The antibody Fv in this run covered a patch of helix, strand and loop on the plasmid stabilization system protein ParE from Aminicella lysinilytica, where charged side chains lay beside hydrophobic ones. Every structure here, and every gain, loss or tie, was estimated by computation rather than measured.

Target sequence: MGKCSISFASPAKDDIMQIRTYISNVLKNKKAARDTIDIIERAVMSLSEMPERGRKVLDEDIDAQGIRFIIAGNFVIFFRIDAESIIIIRILHNKRNWRELLQGDSKQVKE

Starting Fv: VH: EVQLQESGAELMKPGASVKISCKATGYDITNNLMEWIKQRPGHSLEWIGEIVHSLGQAYYNEKVKGKVTFTADASSNTAYMQLSSLTSEDSAVYYCARNDWAIDYWGQGTTLTVSS VL: DIELTQSPATLSVTPGDSVSLSCRASQSVSKLLHWYQQKSHESPRLLIKYASTLMSGIPSRFSGSGSGTDFTLSINSVETEDFGVYFCQQSYDLPSTFGGGTKLDIK

Here is the predicted structure of the unmutated complex.
């Protein structure tokens, strides 16, 4: 039984920090912030042994990138499997525009 | 407590369409995947597909492509499966079920009978 | 599609016996294999997820093992409430698939 290594792309690191900071500082609830991060971390760690539990995203542009997702409470964790590595791409609240945020180019603005 | 309540049994004629509802209580359907599963009498369970409420996407078994449509209404916390162009082969019990790492809560089943 | 073959199709036992039910996948499904119990006229109930994780509220006499292609559900000292049909299910690849079931009958 092999375990995949897990790494976070820069936007995913920013996502988790923003989630923690918003709940802790804006909503004034440090316990909820900790609980939310724990749920996300547990879901992410499950990918090291069971990366295929993530479903592939159905989208013509995104599917070609091999992006998968899992659900963690109110959040969707988007990731890719690259050989023996799991790359966490984004961690987004389920109300956000995931399609726009996962665009193939790295820029937020389209021509 | 998580519960999934399906609509009642249906008696339909060939060629008709039917819409089965699945009301969830105890959780928000937008926080999980929902599975739809068919069971004909004396047969095993057959995966029809799933709706991913978070992404607004549905995944269908290729065998039911064009026959089945999944929808949901987040405001009423209710999912729906529509079957069209019914035949006797569609006579079965249909389950909605929550997927949380695995299929952990099942509706009570909706018995569909298609006969002349 | 990944085919799951369950054996035996029917297993007749006396309460108190210990039994093992087999599920074999046509290709590796890693540990993404789950076990369900269905009693007559009831919905299925999840017993074990990811090959070996026992669900809360399921008696400890149930256990699961295996990885890849060969999986086993074990019941230690069968009780009368355990009779019914047992299904395995893989969630490794779509479409998700179920085995044909093993019926556990009273002898």
């Amino acid at each position: 039984m092999g375990k995949c290594s897990i790494s976070f792309a820069s936007p995913a690191k920013d996502d988790i920090m923003q989630i923690r900071t918003y709940i802790s500082n804006v909503l004034k609830n440090k316990k909820a912030a900790r609980d939310t991060i724990d749920i996300i971390e547990r879901a992410v760690m499950s990918l090291s042994e069971m990366p295929e539990r993530g479903r592939k995203v159905l989208d013509e542009d995104i599917d070609a990138q091999g992006i998968r997702f899992i659900i963690a409470g109110n959040f969707v964790i988007f990731f890719r499997i690259d050989a023996e590595s799991i790359i966490i791409i984004r961690i987004l609240h389920n109300k956000r525009n995931w399609r726009e945020l996962l665009q193939g180019d790295s820029k937020q603005v389209k021509e | 407590e998580v519960q999934l309540q399906e609509s009642g049994a249906e008696l339909m004629k060939p060629g008709a369409s039917v819409k089965i509802s699945c009301k969830a209580t105890g959780y928000d359907i937008t926080n999980n995947l929902m599975e739809w599963i068919k069971q004909r009498p004396g047969h095993s369970l057959e995966w029809i597909g799933e709706i991913v409420h978070s992404l607004g996407q549905a995944y269908y078994n290729e065998k039911v492509k064009g026959k089945v449509t999944f929808t949901a209404d987040a405001s009423s916390n209710t999912a729906y499966m529509q079957l069209s162009s019914l035949t006797s082969e569609d006579s079965a019990v249909y389950y909605c079920a929550r997927n949380d790492w695995a299929i952990d809560y099942w509706g009570q089943g909706t018995t569909l009978t298609v006969s002349s | 599609d990944i085919e799951l073959t369950q054996s035996p199709a029917t297993l007749s036992v006396t309460p108190g016996d210990s039994v093992s039910l087999s599920c074999r996948a046509s290709q590796s499904v890693s540990k993404l294999l789950h076990w369900y119990q269905q009693k007559s006229h009831e919905s299925p109930r999840l017993l074990i997820k990811y090959a070996s994780t026992l669900m809360s509220g399921i008696p400890s006499r149930f256990s699961g093992s295996g990885s890849g292609t060969d999986f086993t559900l074990s019941i230690n000292s069968v009780e009368t409430e355990d009779f019914g049909v047992y299904f395995c299910q893989q969630s490794y690849d779509l479409p998700s698939t179920f085995g044909g079931g093993t019926k556990l009958d009273i002898k």

Numbering runs sequentially along each chain, with no antibody scheme applied. Each mutant was built on the current lead and compared with it.

## Mutant 1: heavy-chain W101->E

In CDR-H3, W101 lay against the target's S46 and R53. With glutamate there, the design ranked better and became the current lead. E101 formed a salt bridge with R53. A carboxylate suits an arginine neighbor, though removing a bulky indole from this polar spot may have mattered as much.

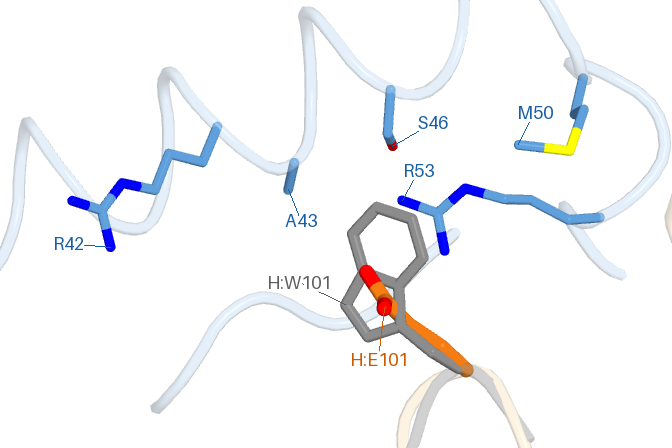
Heavy-chain W101->E near target S46, M50 and R53, with the old side chain gray, the new one orange and target residues blue. In every panel, a dashed line is a polar contact in that particular model; the discussion ignores those that don't recur across predictions.

## Mutant 2: heavy-chain L55->K

This CDR-H2 leucine rested on the target's F69, F78 and W98, and its backbone hydrogen-bonded to W98. Predicted affinity fell. Lysine kept only the packing on W98, and light-chain Y50 lost its hydrogen bond to target R53. A charged tip was probably a poor match for that aromatic cluster.

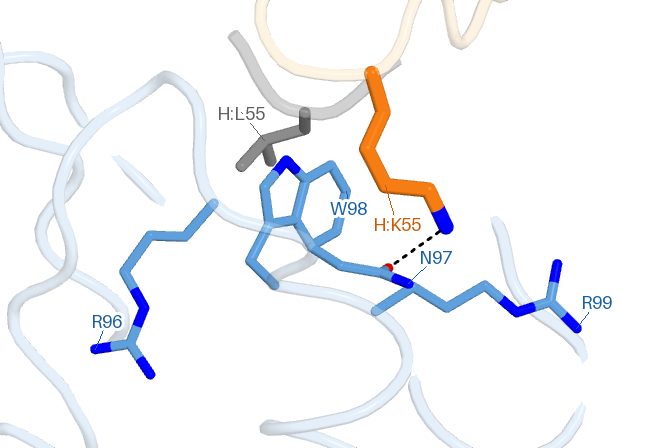
Heavy-chain L55->K near target W98 and R99, with the old binder laid onto the new pose.

## Mutant 3: heavy-chain E50->Q + light-chain L32->D

E50 in CDR-H2 made a salt bridge with the target's R55, while L32 in CDR-L1 covered target M50, E52 and R53. The modelled interface deteriorated. Q50 had no lasting contact, D32 only grazed target R42, and the pose shifted, costing heavy-chain N31 its hydrogen bonds. Losing either the charge pair or the hydrophobic cover could have been responsible.

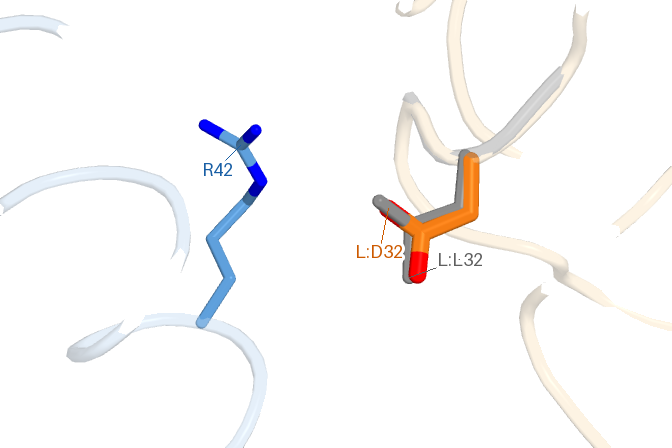
Light-chain L32->D and target R42, with the old binder superimposed on the new pose.

## Mutant 4: heavy-chain Y59->F

Y59 in CDR-H2 leaned on the target's R55 and L58 and hydrogen-bonded to the backbone of target K56. The ranking held about level, and the lead stayed. Phenylalanine kept only the L58 contact, so the hydroxyl and its bond apparently contributed little.

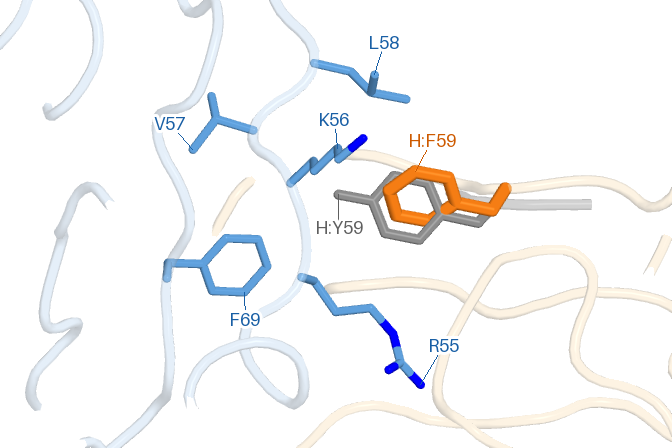
Heavy-chain Y59->F beside target R55, K56 and L58.

## Mutant 5: light-chain Y50->K + L94->F

Y50 in CDR-L2 packed against the target's M50 and R53 and hydrogen-bonded to the latter, while L94 in CDR-L3 touched target R55. This pair ranked worse. K50 retained only M50, and F94 still met R55. A lysine near R53 may have been repelled, but the larger ring at 94 could also have been at fault.

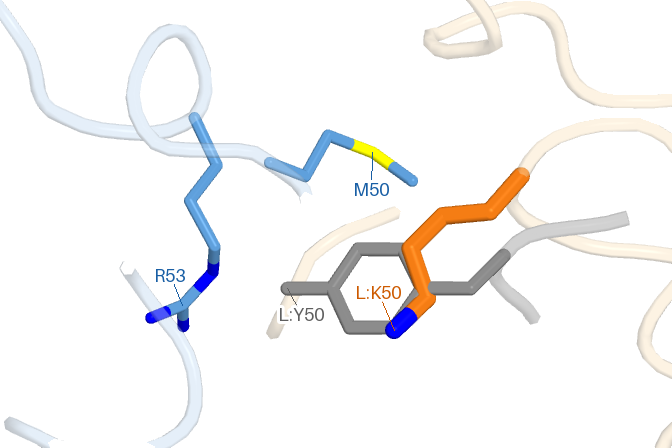
Light-chain Y50->K with target M50 and R53.

## Mutant 6: light-chain Y92->V

The CDR-L3 tyrosine sat against the target's E52. Predicted affinity hardly moved, and the mutation was not kept. Valine reached E52 too, and light-chain S91 gained a backbone hydrogen bond to target R55. This contact did not seem to need an aromatic ring.

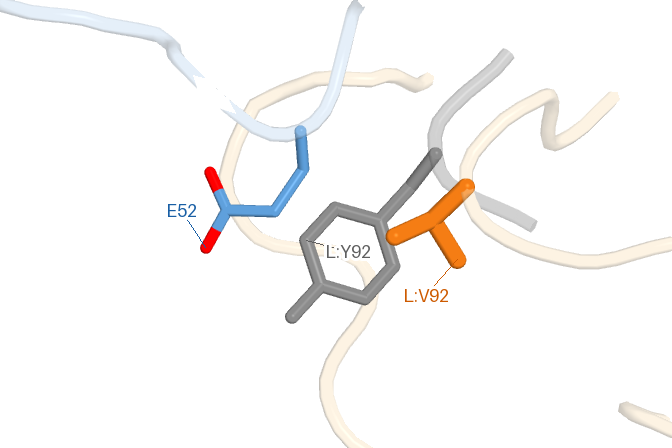
Light-chain Y92->V next to target E52.

## Mutant 7: heavy-chain N99->Y

N99 in CDR-H3 only brushed the target's R55. The mutant ranked about the same, leaving the lead in place. Tyrosine did pack on R55, but that arginine already had several partners, and another perhaps added little.

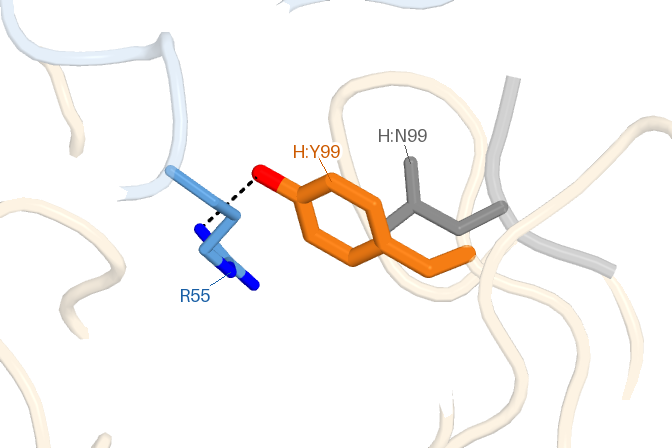
Heavy-chain N99->Y and target R55.

## Mutant 8: heavy-chain E35->L + Y59->S

E35 in CDR-H1 was at the edge of contact with the target's R55, and Y59 engaged target R55, K56 and L58. The modelled interface was about as good as before, so neither mutation was carried forward. L35 remained marginal, and S59 scarcely reached L58. Heavy-chain L55 also left target F78, and light-chain L94 left R55. Even the ring at 59 looked dispensable, unless L35 offset its loss.

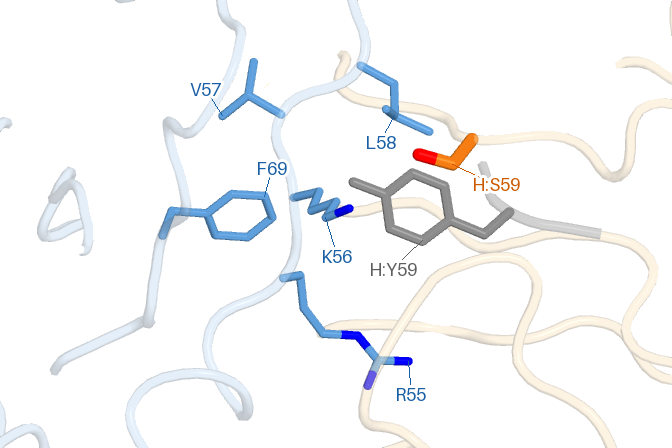
Heavy-chain Y59->S facing target R55, K56 and L58.

## Mutant 9: heavy-chain N31->F

In CDR-H1, N31 hydrogen-bonded to the target's N74 and N94 and packed against N74. The result was a tie, and the lead stood. Phenylalanine kept the N74 packing without either bond. Elsewhere, heavy-chain E35 gained a salt bridge with target R55, and heavy-chain Q57 lost its packing on target L58. Water may readily replace hydrogen bonds like those of N31.

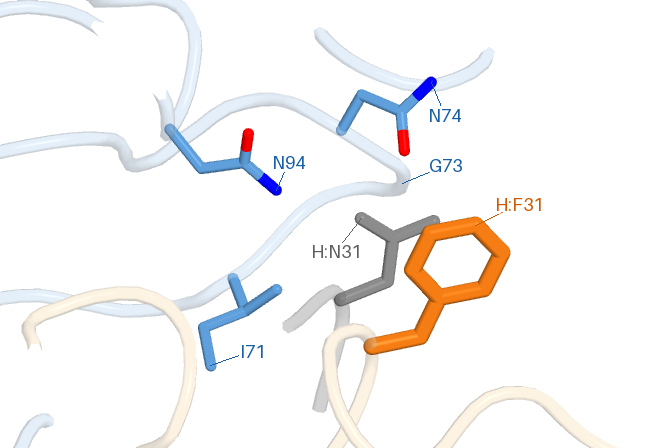
Heavy-chain N31->F near target N74 and N94.

## Mutant 10: heavy-chain E101->Q

E101 held the salt bridge to the target's R53. Swapping in the neutral amide left predicted affinity essentially unchanged, and glutamate was retained. Q101 hardly met R53, and light-chain Y50 lost its hydrogen bond to that arginine. The gain in mutant 1 therefore probably owed more to removing tryptophan than to adding charge.

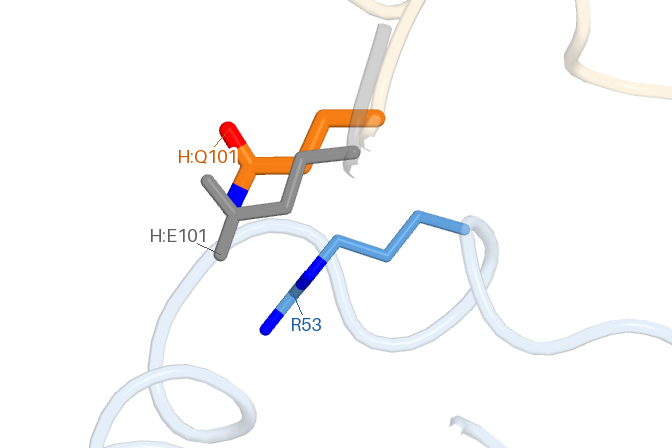
Heavy-chain E101->Q beside target R53.

## Mutant 11: heavy-chain N31->W

Here the asparagine that bonded to the target's N74 and N94 gave way to the largest side chain. The design ranked alongside the lead without replacing it. Tryptophan merely skimmed target I71, G73 and N74, and the bond from light-chain Y50 to target R53 disappeared. Position 31 seemed to be a roomy edge site.

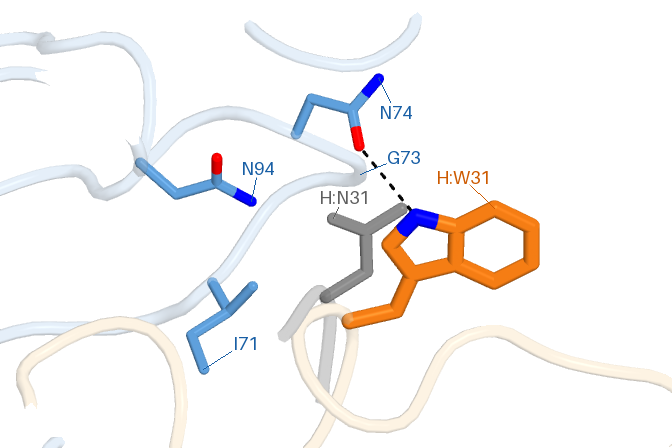
Heavy-chain N31->W by target I71, G73, N74 and N94.

## Mutant 12: heavy-chain N99->V + light-chain Y92->F

N99 had only a glancing contact with the target's R55, and Y92 rested on target E52. No real change in ranking followed, and both mutations were dropped. V99 found no stable partner, F92 stayed on E52, and heavy-chain E35 picked up a salt bridge with R55. Both positions again appeared permissive.

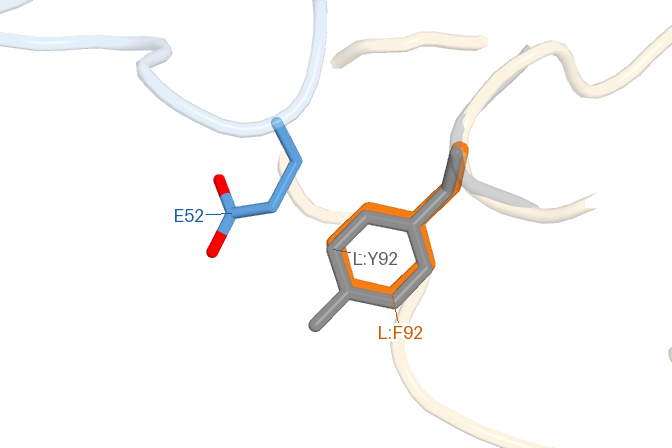
Light-chain Y92->F against target E52.

## Mutant 13: heavy-chain E101->Y

Tyrosine replaced the glutamate paired with the target's R53. The modelled interface neither improved nor deteriorated, so E101 stayed. Y101 packed on target R53 and I70 and hydrogen-bonded to the backbone of target I71. Meanwhile, heavy-chain L33 came off target R55, and light-chain Y50 lost its bond to R53. Since a ring was acceptable here, tryptophan's drawback may have been its particular size or shape.

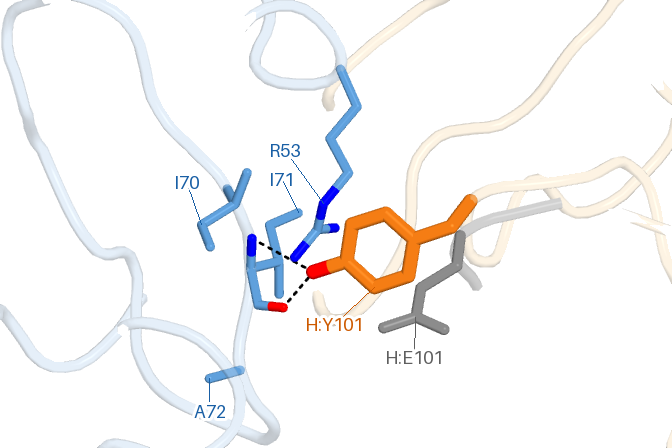
Heavy-chain E101->Y among target R53, I70 and I71.

## Mutant 14: light-chain L94->I

L94 in CDR-L3 lay along the target's R55. Predicted affinity rose, making this mutant the current lead. Isoleucine touched the same arginine, light-chain S91 gained a backbone hydrogen bond to it, and heavy-chain L33 lost contact with it. Branching nearer the backbone may have settled the loop. However, the same S91 bond brought no benefit in mutant 6, so the contacts do not fully explain the gain.

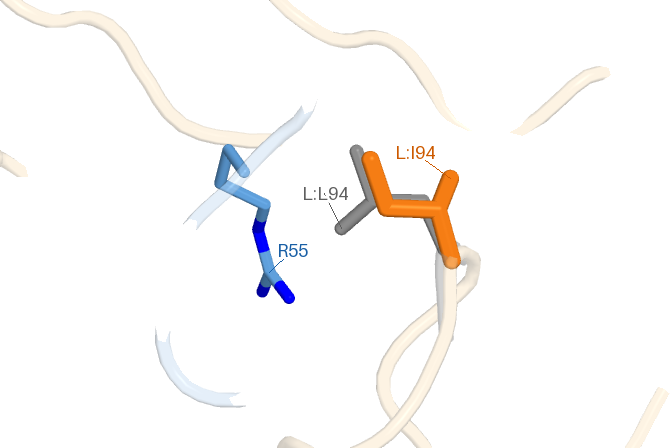
Light-chain L94->I alongside target R55.

## Mutant 15: heavy-chain G56->E + light-chain S30->K

G56 in CDR-H2 had no consistent target contact, and S30 in CDR-L1 hydrogen-bonded to the backbone of the target's E49. The modelled interface improved, and both mutations entered the current lead. E56 formed a salt bridge with target R99, and K30 formed one with target E52. Heavy-chain Q57 also gained packing on target F69, while heavy-chain S54 left target N94. Matching charges on opposite flanks plausibly helped, but neither mutation was tried alone.

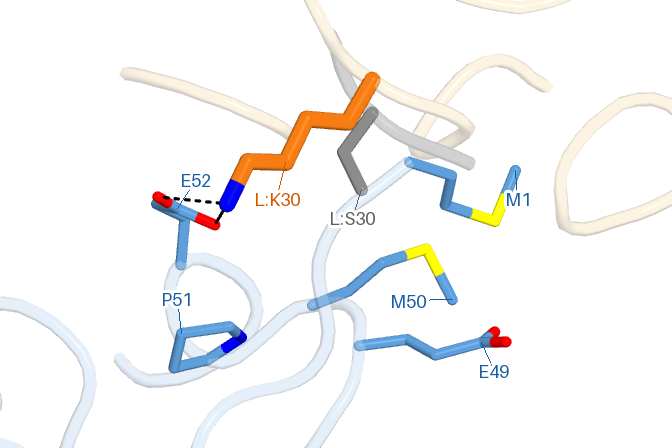
Light-chain S30->K near target E49 and E52.

## Mutant 16: heavy-chain E50->V

E50 both packed against the target's R55 and paired with its charge. The mutant ranked far worse. Valine still touched R55 but could not form the salt bridge, and a new one from heavy-chain E35 did not compensate. The bridge from heavy-chain E56 to target R99 vanished too, as did the packing of heavy-chain Q57 on target F69 and light-chain L32 on target M50. Together with mutant 3, this suggested that the acid at 50 anchored the wider interface.

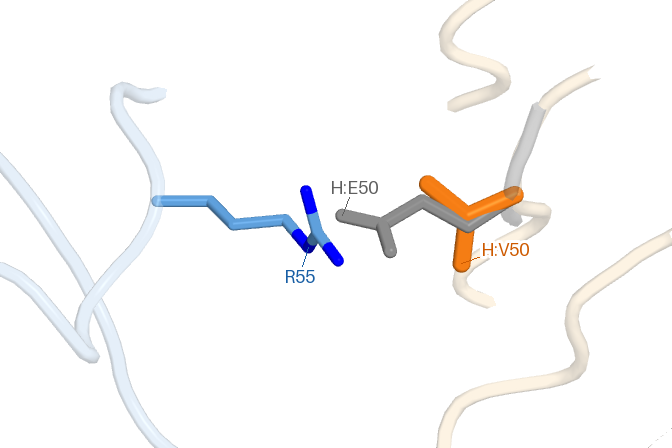
Heavy-chain E50->V and target R55.

## Mutant 17: heavy-chain S54->V + light-chain I94->L

S54 in CDR-H2 was just within reach of the target's N94, and light-chain I94 sat on target R55. Predicted affinity dropped. V54 packed on target I71, V76 and N94, and the restored leucine still met R55. However, heavy-chain E56 lost its bridge to target R99, and heavy-chain Q57 and Y59 each lost some packing. Undoing mutant 14 could account for the decline, so the valine's own effect remained uncertain.

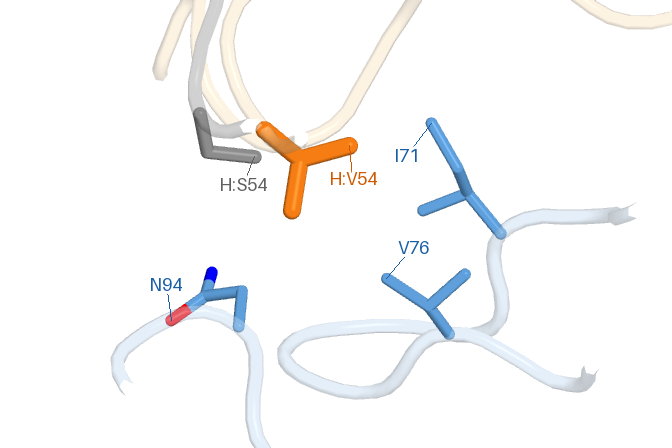
Heavy-chain S54->V by target I71, V76 and N94.

## Mutant 18: light-chain S91->R + I94->K

Both CDR-L3 residues met the target's R55, S91 through a backbone hydrogen bond and I94 through packing. The ranking stayed about where it was, and the lead was unchanged. Both new side chains packed on R55. R91 also hydrogen-bonded to the backbone of target R53, but brought a like charge close to R55. The new bond and the repulsion may have cancelled, with lysine's long aliphatic stem standing in for isoleucine.

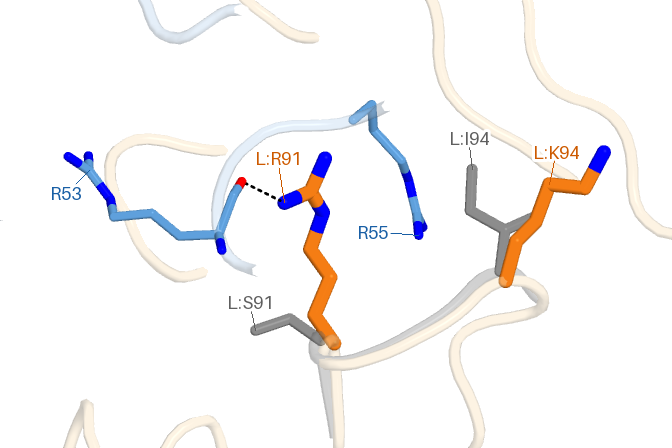
Light-chain S91->R + I94->K with target R53 and R55.

## The best design and what the predictions favor

The best design was mutant 15, carrying heavy-chain W101->E + G56->E and light-chain S30->K + L94->I. It ranked far better than the starting Fv, and its interface was predicted with confidence.

Final Fv: VH: EVQLQESGAELMKPGASVKISCKATGYDITNNLMEWIKQRPGHSLEWIGEIVHSLEQAYYNEKVKGKVTFTADASSNTAYMQLSSLTSEDSAVYYCARNDEAIDYWGQGTTLTVSS VL: DIELTQSPATLSVTPGDSVSLSCRASQSVKKLLHWYQQKSHESPRLLIKYASTLMSGIPSRFSGSGSGTDFTLSINSVETEDFGVYFCQQSYDIPSTFGGGTKLDIK

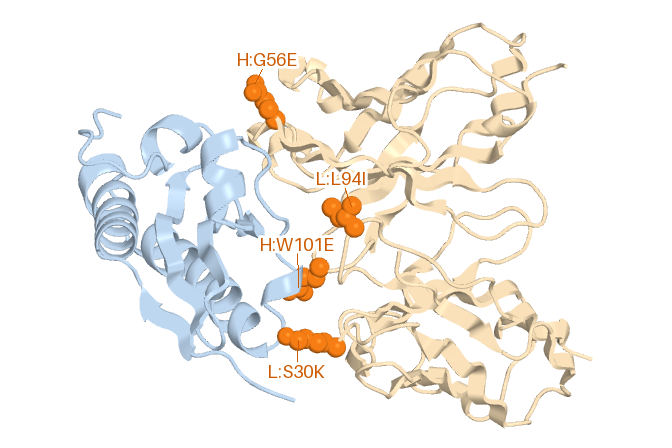
The whole final complex, with the target pale blue, the binder pale orange and side chains that differ from the start as orange spheres.

Above all, the predictions favored an acid at heavy-chain 50 facing the target's R55. They also favored a hydrophobic side chain at heavy-chain 55 against target F69 and W98. Beside R55, isoleucine outranked leucine at light-chain 94. On the flanks, an acid at heavy-chain 56 for target R99 and a base at light-chain 30 for target E52 were favored as a pair. Light-chain L32 and Y50 over target M50 and R53 looked worth preserving, although each was changed only alongside another mutation.

Heavy-chain 101 accepted glutamate, glutamine or tyrosine about equally. Heavy-chain 31, 59 and 99 and light-chain 92 tolerated varied side chains without a predicted gain. The things to avoid, by these predictions, were removing the charge at heavy-chain 50, putting lysine into the aromatic patch at heavy-chain 55, and leaving tryptophan at heavy-chain 101.